The surface that this binder covers is built from several β-strands and the loops beside them, with a largely nonpolar center where tryptophans lie among aliphatic and sulfur-containing side chains. It belongs to alpha-galactosidase from a flowering plant (Mesangiospermae), and the sequence shown may be a single domain of the enzyme. Nothing here has been measured: the structures and all effects on binding are a model's predictions.

Target sequence: MTHWKCLAIAVNQDKLGVQGKKVKKNGELEVWAGEPSGKRVAVILWNRGDSKATISAEWSEIGLKSSAIVDACDLWEHTTTHSLQQQIQATLQSHACKMYILAPQ

Starting design, a 72-residue minibinder: MYDYYIGRTFWVAEQELIKGKPYSTIYQGKLLERKGDRLVFNAEDLETEKIVELILKIRDIGTPKVVIALIN

This is the structural model for those sequences.
């Protein structure tokens, strides 16, 4: 589970939930979100295209309150960005992804 | 540790370097069991929509090769 060195994303006390879904698509740029369990949201930013691109996900698009203050754990980099507002954004190489666990404060 | 999550749904992202550039393959599926140092998933490849048996080495999880996330 720990696959990464950020906060422990593993502690999920909820029963099996709904599968994650594609919540936004712009050409070959996609955002996927796991359904909020009341505390955390899993997010993928995915560049399925052939060129480098920037992908953003606003809180309202992924099931978080627009006013939420969010800590984001980057599962590839094992880093946490604290107190994000309104959105998360990443610039991705072609065919690359970023996966985050988002925790509202 | 992983035994607590058998039956739970995950995203699995595998990463391969092709000519120095990352290429991600992303799966969504259920953890079926732990067999020694490996995890077995029944998962859908999100690009092809094909269902596969996905087997991961536990030591690779959290490295640049593969990350996983509970999606609830």
């Amino acid at each position: 589970m720990t696959h990464w060195k950020c906060l422990a994303i593993a502690v999920n006390q909820d029963k099996l939930g709904v599968q994650g879904k594609k919540v936004k698509k712009n050409g070959e740029l996609e955002v996927w979100a796991g359904e909020p369990s009341g505390k955390r949201v899993a997010v993928i930013l995915w560049n399925r295209g052939d060129s480098k691109a920037t992908i953003s996900a606003e809180w309202s698009e992924i099931g978080l309150k627009s006013s939420a203050i969010v800590d984001a754990c980057d599962l590839w980099e094992h880093t946490t960005t604290h107190s994000l507002q309104q959105q998360i954004q990443a610039t991705l190489q072609s065919h690359a992804c970023k996966m985050y666990i988002l925790a509202p404060q | 540790m992983y035994d607590y999550y058998i039956g739970r749904t995950f995203w699995v992202a595998e990463q391969e370097l092709i000519k120095g550039k990352p290429y991600s393959t992303i799966y969504q599926g259920k953890l079926l069991e732990r067999k020694g140092d490996r995890l077995v998933f029944n998962a859908e490849d999100l690009e092809t929509e094909k269902i596969v048996e996905l087997i991961l080495k536990i030591r690779d999880i959290g490295t640049p090769k593969v990350v996983i996330a509970l999606i609830n």

Three binder strands do most of the covering. From strand 1, W11 lies against a target patch that includes W32, A42, I44 and M99. On strand 2, S24 forms a backbone hydrogen bond with target H95, and I26 meets target I44, W46 and C97. From strand 5, V67 rests on target L75, W76 and M99. Each variant is made from, and compared with, the best design so far, called the template.

## Variant 1: N72H

The binder's last residue, N72, only grazes target L16, G17 and E35. Histidine in its place leaves predicted binding about the same, and the template stays. H72 settles against target V18, but a contact made by a chain end may be too mobile to matter.

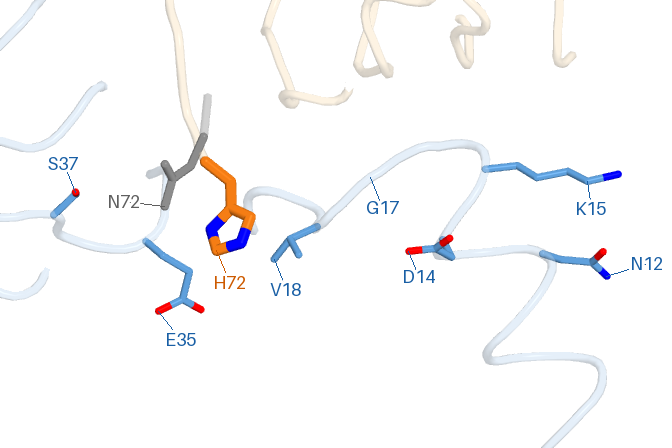
N72H, with the old side chain in gray, the new one in orange, and target residues including G17, V18 and E35 in blue. These views use one predicted model apiece and draw its polar contacts as dashes; the text counts only contacts that most of the models share.

## Variant 2: I71F

Phenylalanine replaces I71, a binder loop residue in faint contact with target V18 to G20, G34, E35 and A42. The substitution is predicted to be harmless but no help, and is not kept. The ring lies against target Q19 and G20, while binder P22 loses contact with target A96, so gain and loss may cancel.

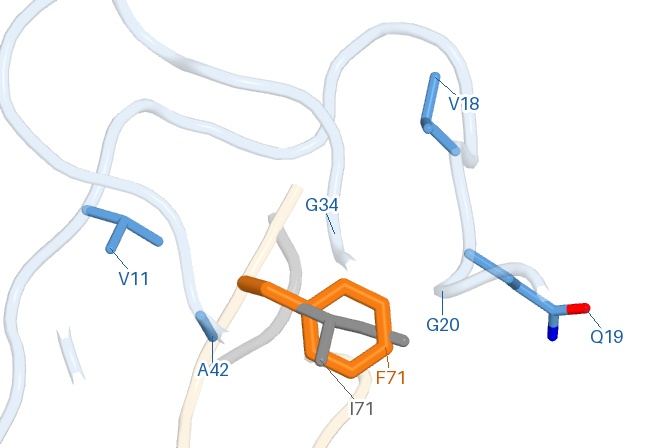
I71F beside target Q19, G20, G34 and A42.

## Variant 3: K30Y

K30, on binder strand 2, just brushes target L16 and here becomes tyrosine. This variant is predicted to bind more tightly and becomes the template. Y30 holds no lasting contact with the target, so the interface does not explain the gain. Tyrosine generally suits β-strands and may steady the binder's own sheet.

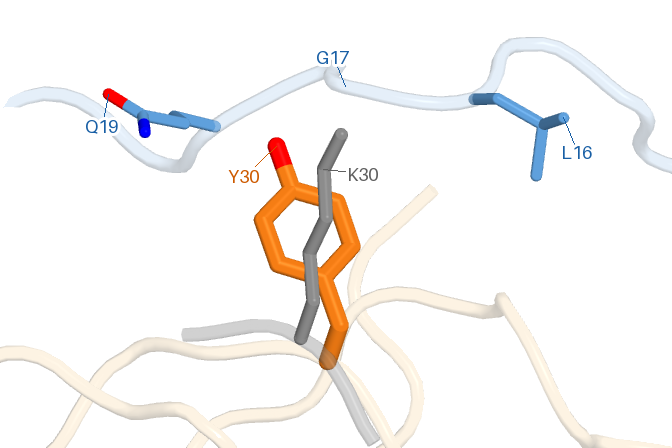
K30Y with target L16, G17 and Q19.

## Variant 4: P64K

Lysine replaces P64, in a binder loop at the fringe of target W76. The two designs are about level by the score, and proline stays. K64 is just as marginal a neighbor of W76, which suggests that neither side chain contributes much there.

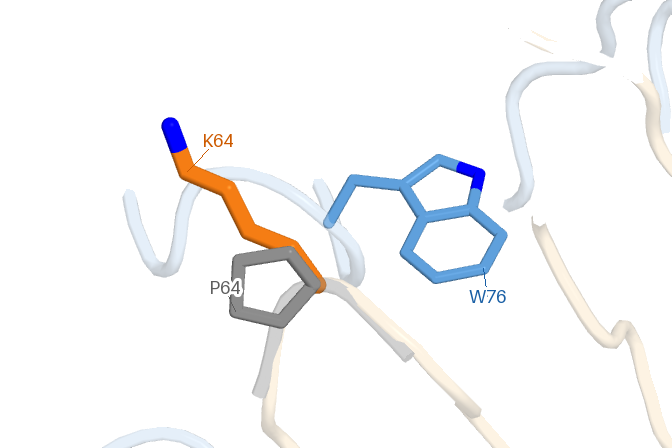
P64K near target W76.

## Variant 5: I71H

In the current template, binder I71 rests against target Q19. With histidine there, the design is predicted to bind more weakly and is dropped. H71 keeps the Q19 contact, so the contacts alone give no reason. Since phenylalanine is tolerated, the cost probably comes from histidine's polarity more than from its ring.

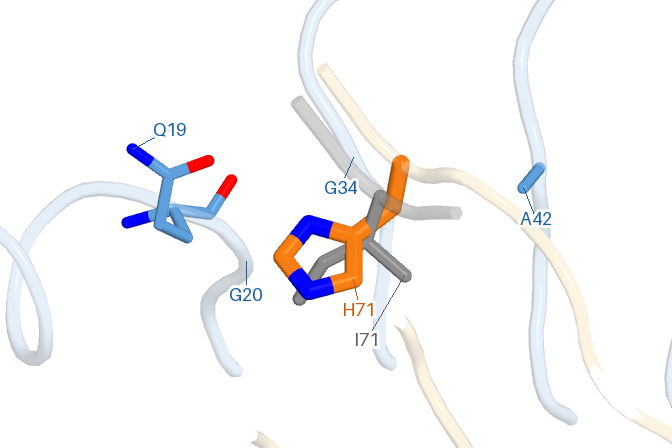
I71H with target Q19, G20, G34 and A42.

## Variant 6: L46M, T63M and V67I

Two binder loop residues become methionine: L46, which lies against target W32 and W46, and T63, which grazes target W76. On strand 5, isoleucine replaces V67, the partner of target L75, W76 and M99. Together they are predicted to destabilize the complex severely, and none is kept.

Each new side chain has the same neighbors, but the binder shifts on the target. A longer chain at 46 or extra bulk at 67 may upset a close fit, though no single substitution can be blamed.

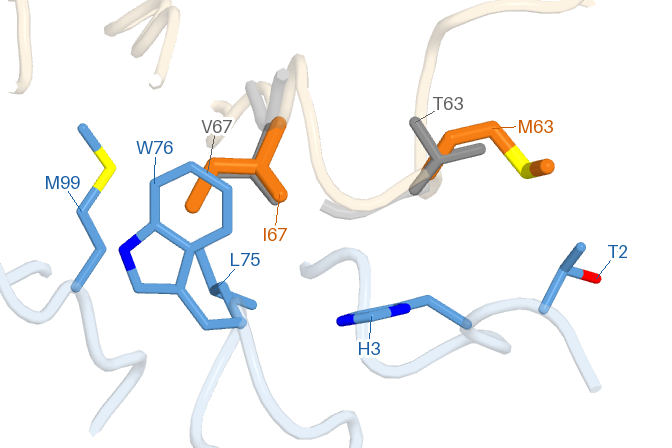
V67I and T63M with target residues including L75, W76 and M99.

## Variant 7: T9D, I26E and A69V

Aspartate replaces T9 on binder strand 1, which skims target G17 and V18. Glutamate replaces I26, seated on target I44, W46 and C97, and valine replaces A69, which meets target M99 from strand 5. By the model, this variant is far less likely to bind, and it is discarded.

The binder can no longer be placed reliably, so its new contacts are unknown. Putting a charge on the nonpolar patch beneath position 26 is a plausible cause, but the second acid or crowding at 69 could also contribute.

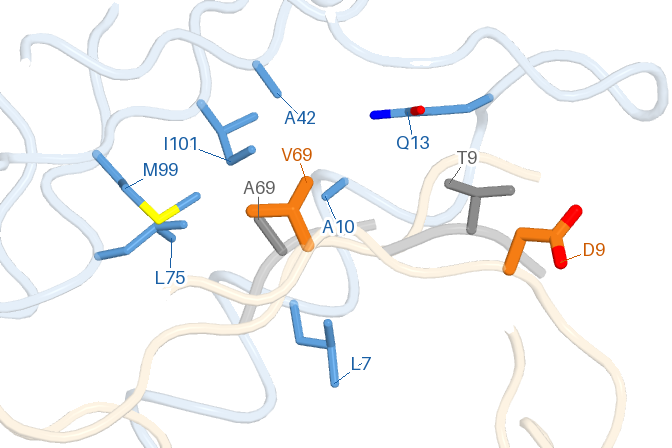
A69V and T9D with target residues including A42, L75, M99 and I101.

## Variant 8: M1I, E47M and N72R

Binder M1, which touches target W4, becomes isoleucine. Loop residue E47, at the edge of target W46 and R48, becomes methionine, and N72, loosely near target K15, V18 and E35 among others, becomes arginine. The combination is inferior by the score, so the template stands.

I1 has no stable partner, M47 lies against target W46 and R48, and R72 only brushes target V18 and Q19. Losing W4 may outweigh the closer contact at 47, but the effects cannot be separated.

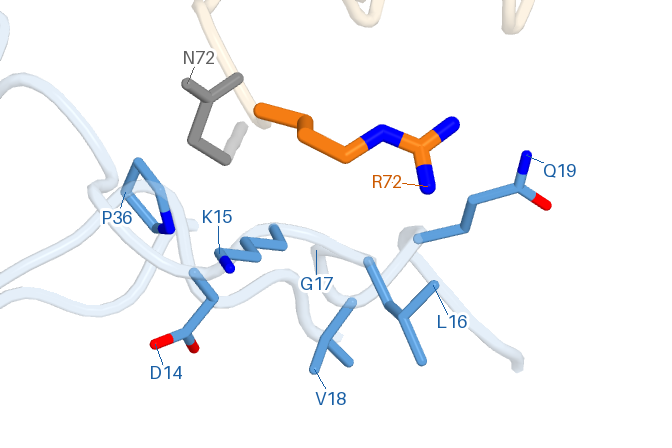
N72R near target K15, V18 and Q19.

## Variant 9: L70I

L70, on binder strand 5, makes glancing contact with target L7, I9 and A42. Its isomer isoleucine makes no clear difference to predicted binding and is not adopted. I70 sits more firmly on target I9, apparently too small a change to count.

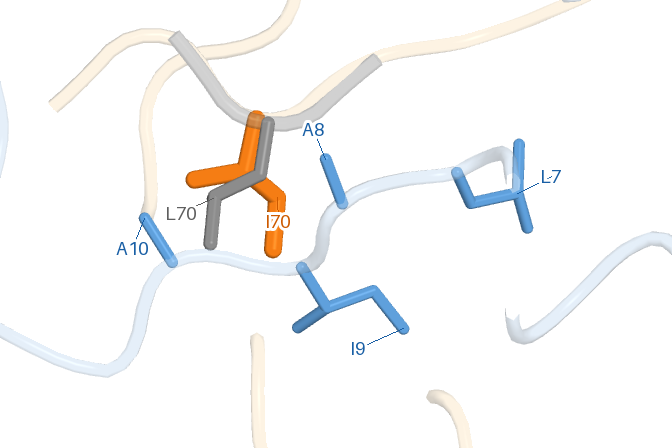
L70I beside target L7, A8, I9 and A10.

## Variant 10: W11F

Phenylalanine replaces binder W11, which sits at the heart of the interface against target G20, W32, A33, G34, A42, V43, I44 and M99. The substitution is predicted to stabilize the complex and joins K30Y in the template.

F11 gives up G34 and V43 but keeps the rest. Elsewhere, binder Q28 gains contact with target G20 and binder E47 with target W46 and R48, while binder P22 leaves target A96. The smaller ring may fit this nonpolar patch more easily and let nearby parts of the binder draw closer.

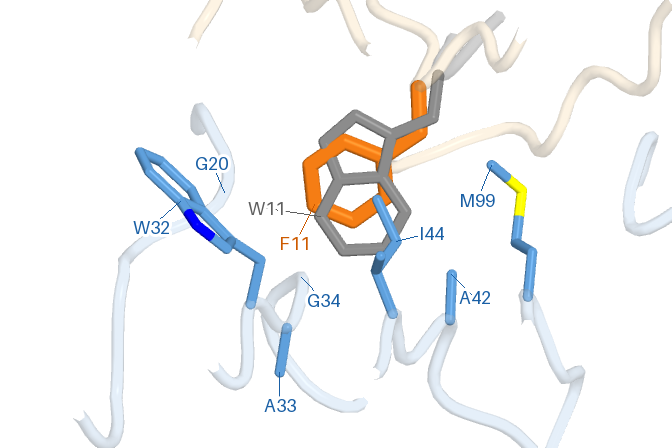
W11F among target residues including W32, A42, I44 and M99.

## Variant 11: L70V

Binder L70 now touches target I9, and its backbone forms a hydrogen bond with target R40. Shortening it to valine is predicted to be neutral, and leucine stays. V70 only grazes target L7 and A42, and binder I71 loses contact with target G20. These peripheral contacts seem to carry little weight.

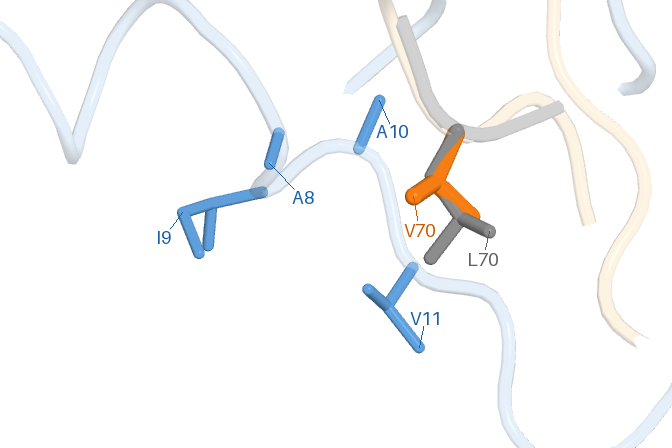
L70V beside target A8, I9, A10 and V11.

## Variant 12: V66I

Isoleucine replaces V66, a residue of binder strand 5 that scarcely reaches target W76. By the model, the variant is about as likely to bind as the template, which is unchanged. Binder P22 regains target A96, but I66 still hardly meets W76, so the added carbon probably finds little to cover.

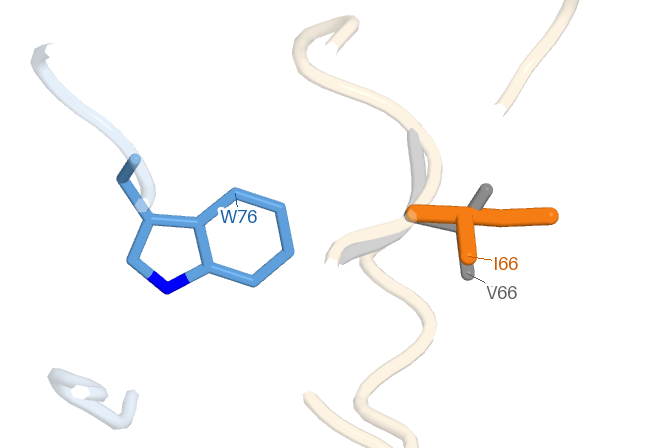
V66I near target W76.

## Variant 13: Q15E

Q15, on binder strand 1, lies against target W76. Glutamate, similar in shape but charged, leaves predicted affinity essentially unchanged and is not kept. E15 preserves the contact, suggesting that shape matters more than charge here. Meanwhile binder I71 gains target G34, and binder E47 loses target R48.

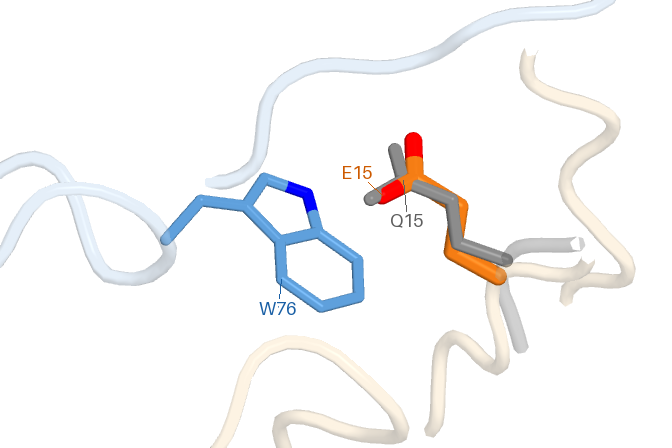
Q15E with target W76.

## Variant 14: E47I

Binder E47, now resting on target W46 and R48, becomes isoleucine. The variant is neither superior nor inferior by the score, so glutamate remains. I47 keeps only W46; binder P22 gains target A96, and the hydrogen bond from binder L70 to target R40 disappears. An acid at 47 appears dispensable.

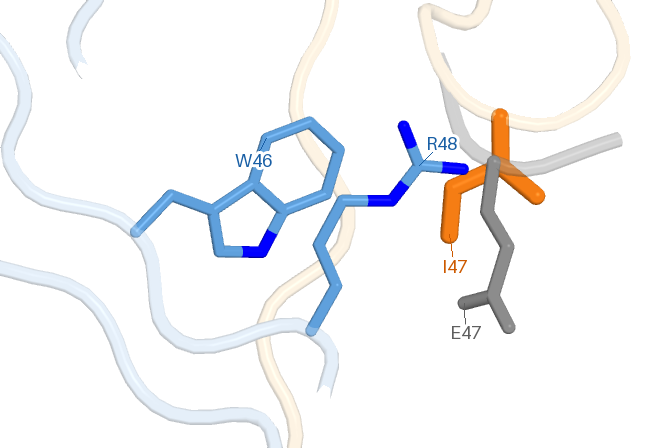
E47I with target W46 and R48.

## Variant 15: S24M

Methionine replaces S24 on binder strand 2. The serine pairs backbone to backbone with target H95, touches target A96 and C97, and forms a hydrogen bond to the C97 backbone. The substitution is predicted to be very harmful and is rejected.

M24 still touches A96 and C97 and reaches target W76, but both hydrogen bonds vanish, and binder Y23 loses target H95. The long nonpolar side chain probably pries the strand away, at a cost that the extra packing cannot repay.

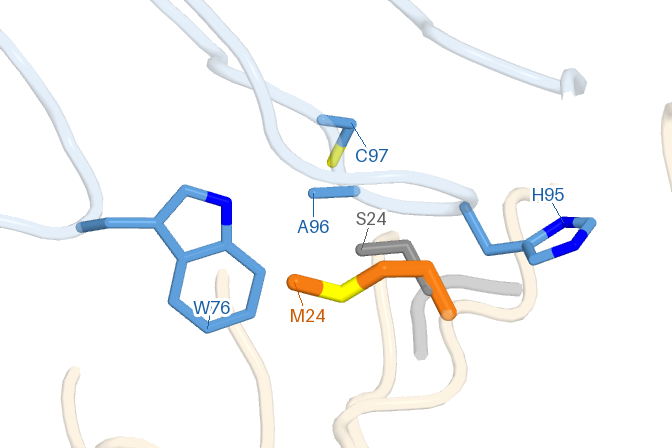
S24M with target W76, H95, A96 and C97.

## Variant 16: E47D

Aspartate shortens binder E47, the neighbor of target W46 and R48, by one carbon. Predicted binding hardly moves, and the template is retained. D47 keeps W46 and forms a salt bridge with R48. Such pairs often yield little at a protein surface, where water competes for both charges, and that may be the case here.

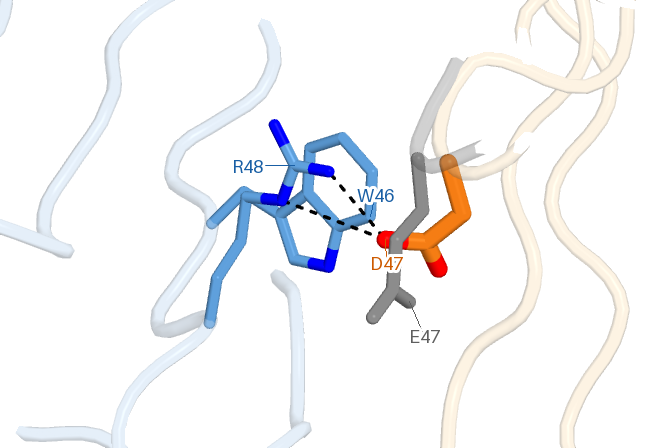
E47D with target W46 and R48.

## Variant 17: S24N, P64K and V66I

Asparagine replaces binder S24, with its hydrogen bonds to target H95 and C97. Binder P64 and V66, both at the margin of target W76, become lysine and isoleucine. This variant is predicted to bind more tightly, and all three substitutions enter the template.

N24 retains both hydrogen bonds and the contacts with target A96 and C97, while K64 and I66 remain marginal. Binder T9 now meets target Q19, and binder P22 regains target A96. Because P64K and V66I were each neutral alone, the compact, polar asparagine may be responsible, but it is never tested separately and the gain could need the combination.

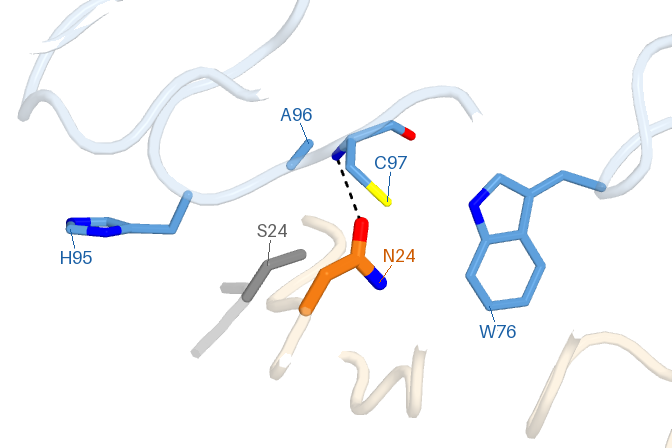
S24N with target W76, H95, A96 and C97.

## The resulting design

Variant 17 is the best overall, carrying W11F, S24N, K30Y, P64K and V66I. It is far superior to the starting design by the score, and its interface is predicted with confidence.

Final sequence: MYDYYIGRTFFVAEQELIKGKPYNTIYQGYLLERKGDRLVFNAEDLETEKIVELILKIRDIGTKKIVIALIN

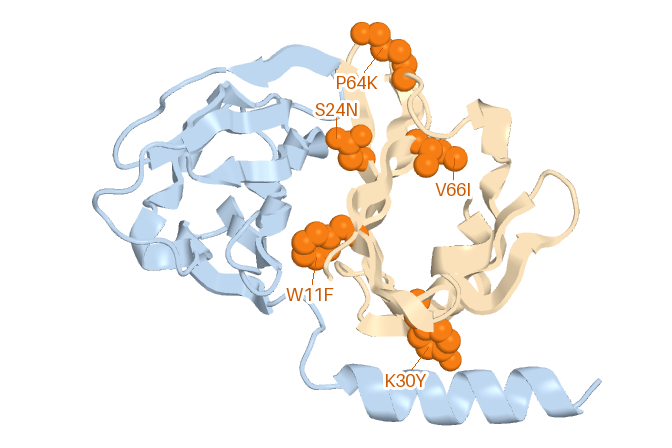
The final complex, with the target in pale blue, the binder in pale orange, and side chains that differ from the start as orange spheres.

## What this target wants from a binder

The predictions favor a closely fitted nonpolar center bordered by hydrogen bonds to the target's backbone. At binder position 11, phenylalanine suits the patch around target W32, A42, I44 and M99 better than tryptophan does. At binder position 24, they favor a compact polar residue, serine or asparagine, that preserves the bonds to target H95 and C97. Tyrosine is preferred to lysine at binder position 30, for reasons the contacts do not show.

Binder I26, L46, V67 and A69 complete the nonpolar face, covering the target's tryptophans and M99. Their aliphatic side chains seem best kept, although the evidence comes only from combined substitutions. Binder positions 15, 47, 64, 66, 70 and 72 accept the single substitutions tried without clear benefit, even when a new contact or salt bridge forms.

The predictions disfavor methionine at binder position 24 and histidine at 71, where nonpolar side chains fare better. Less certainly, they also argue against adding charge or bulk to the nonpolar face.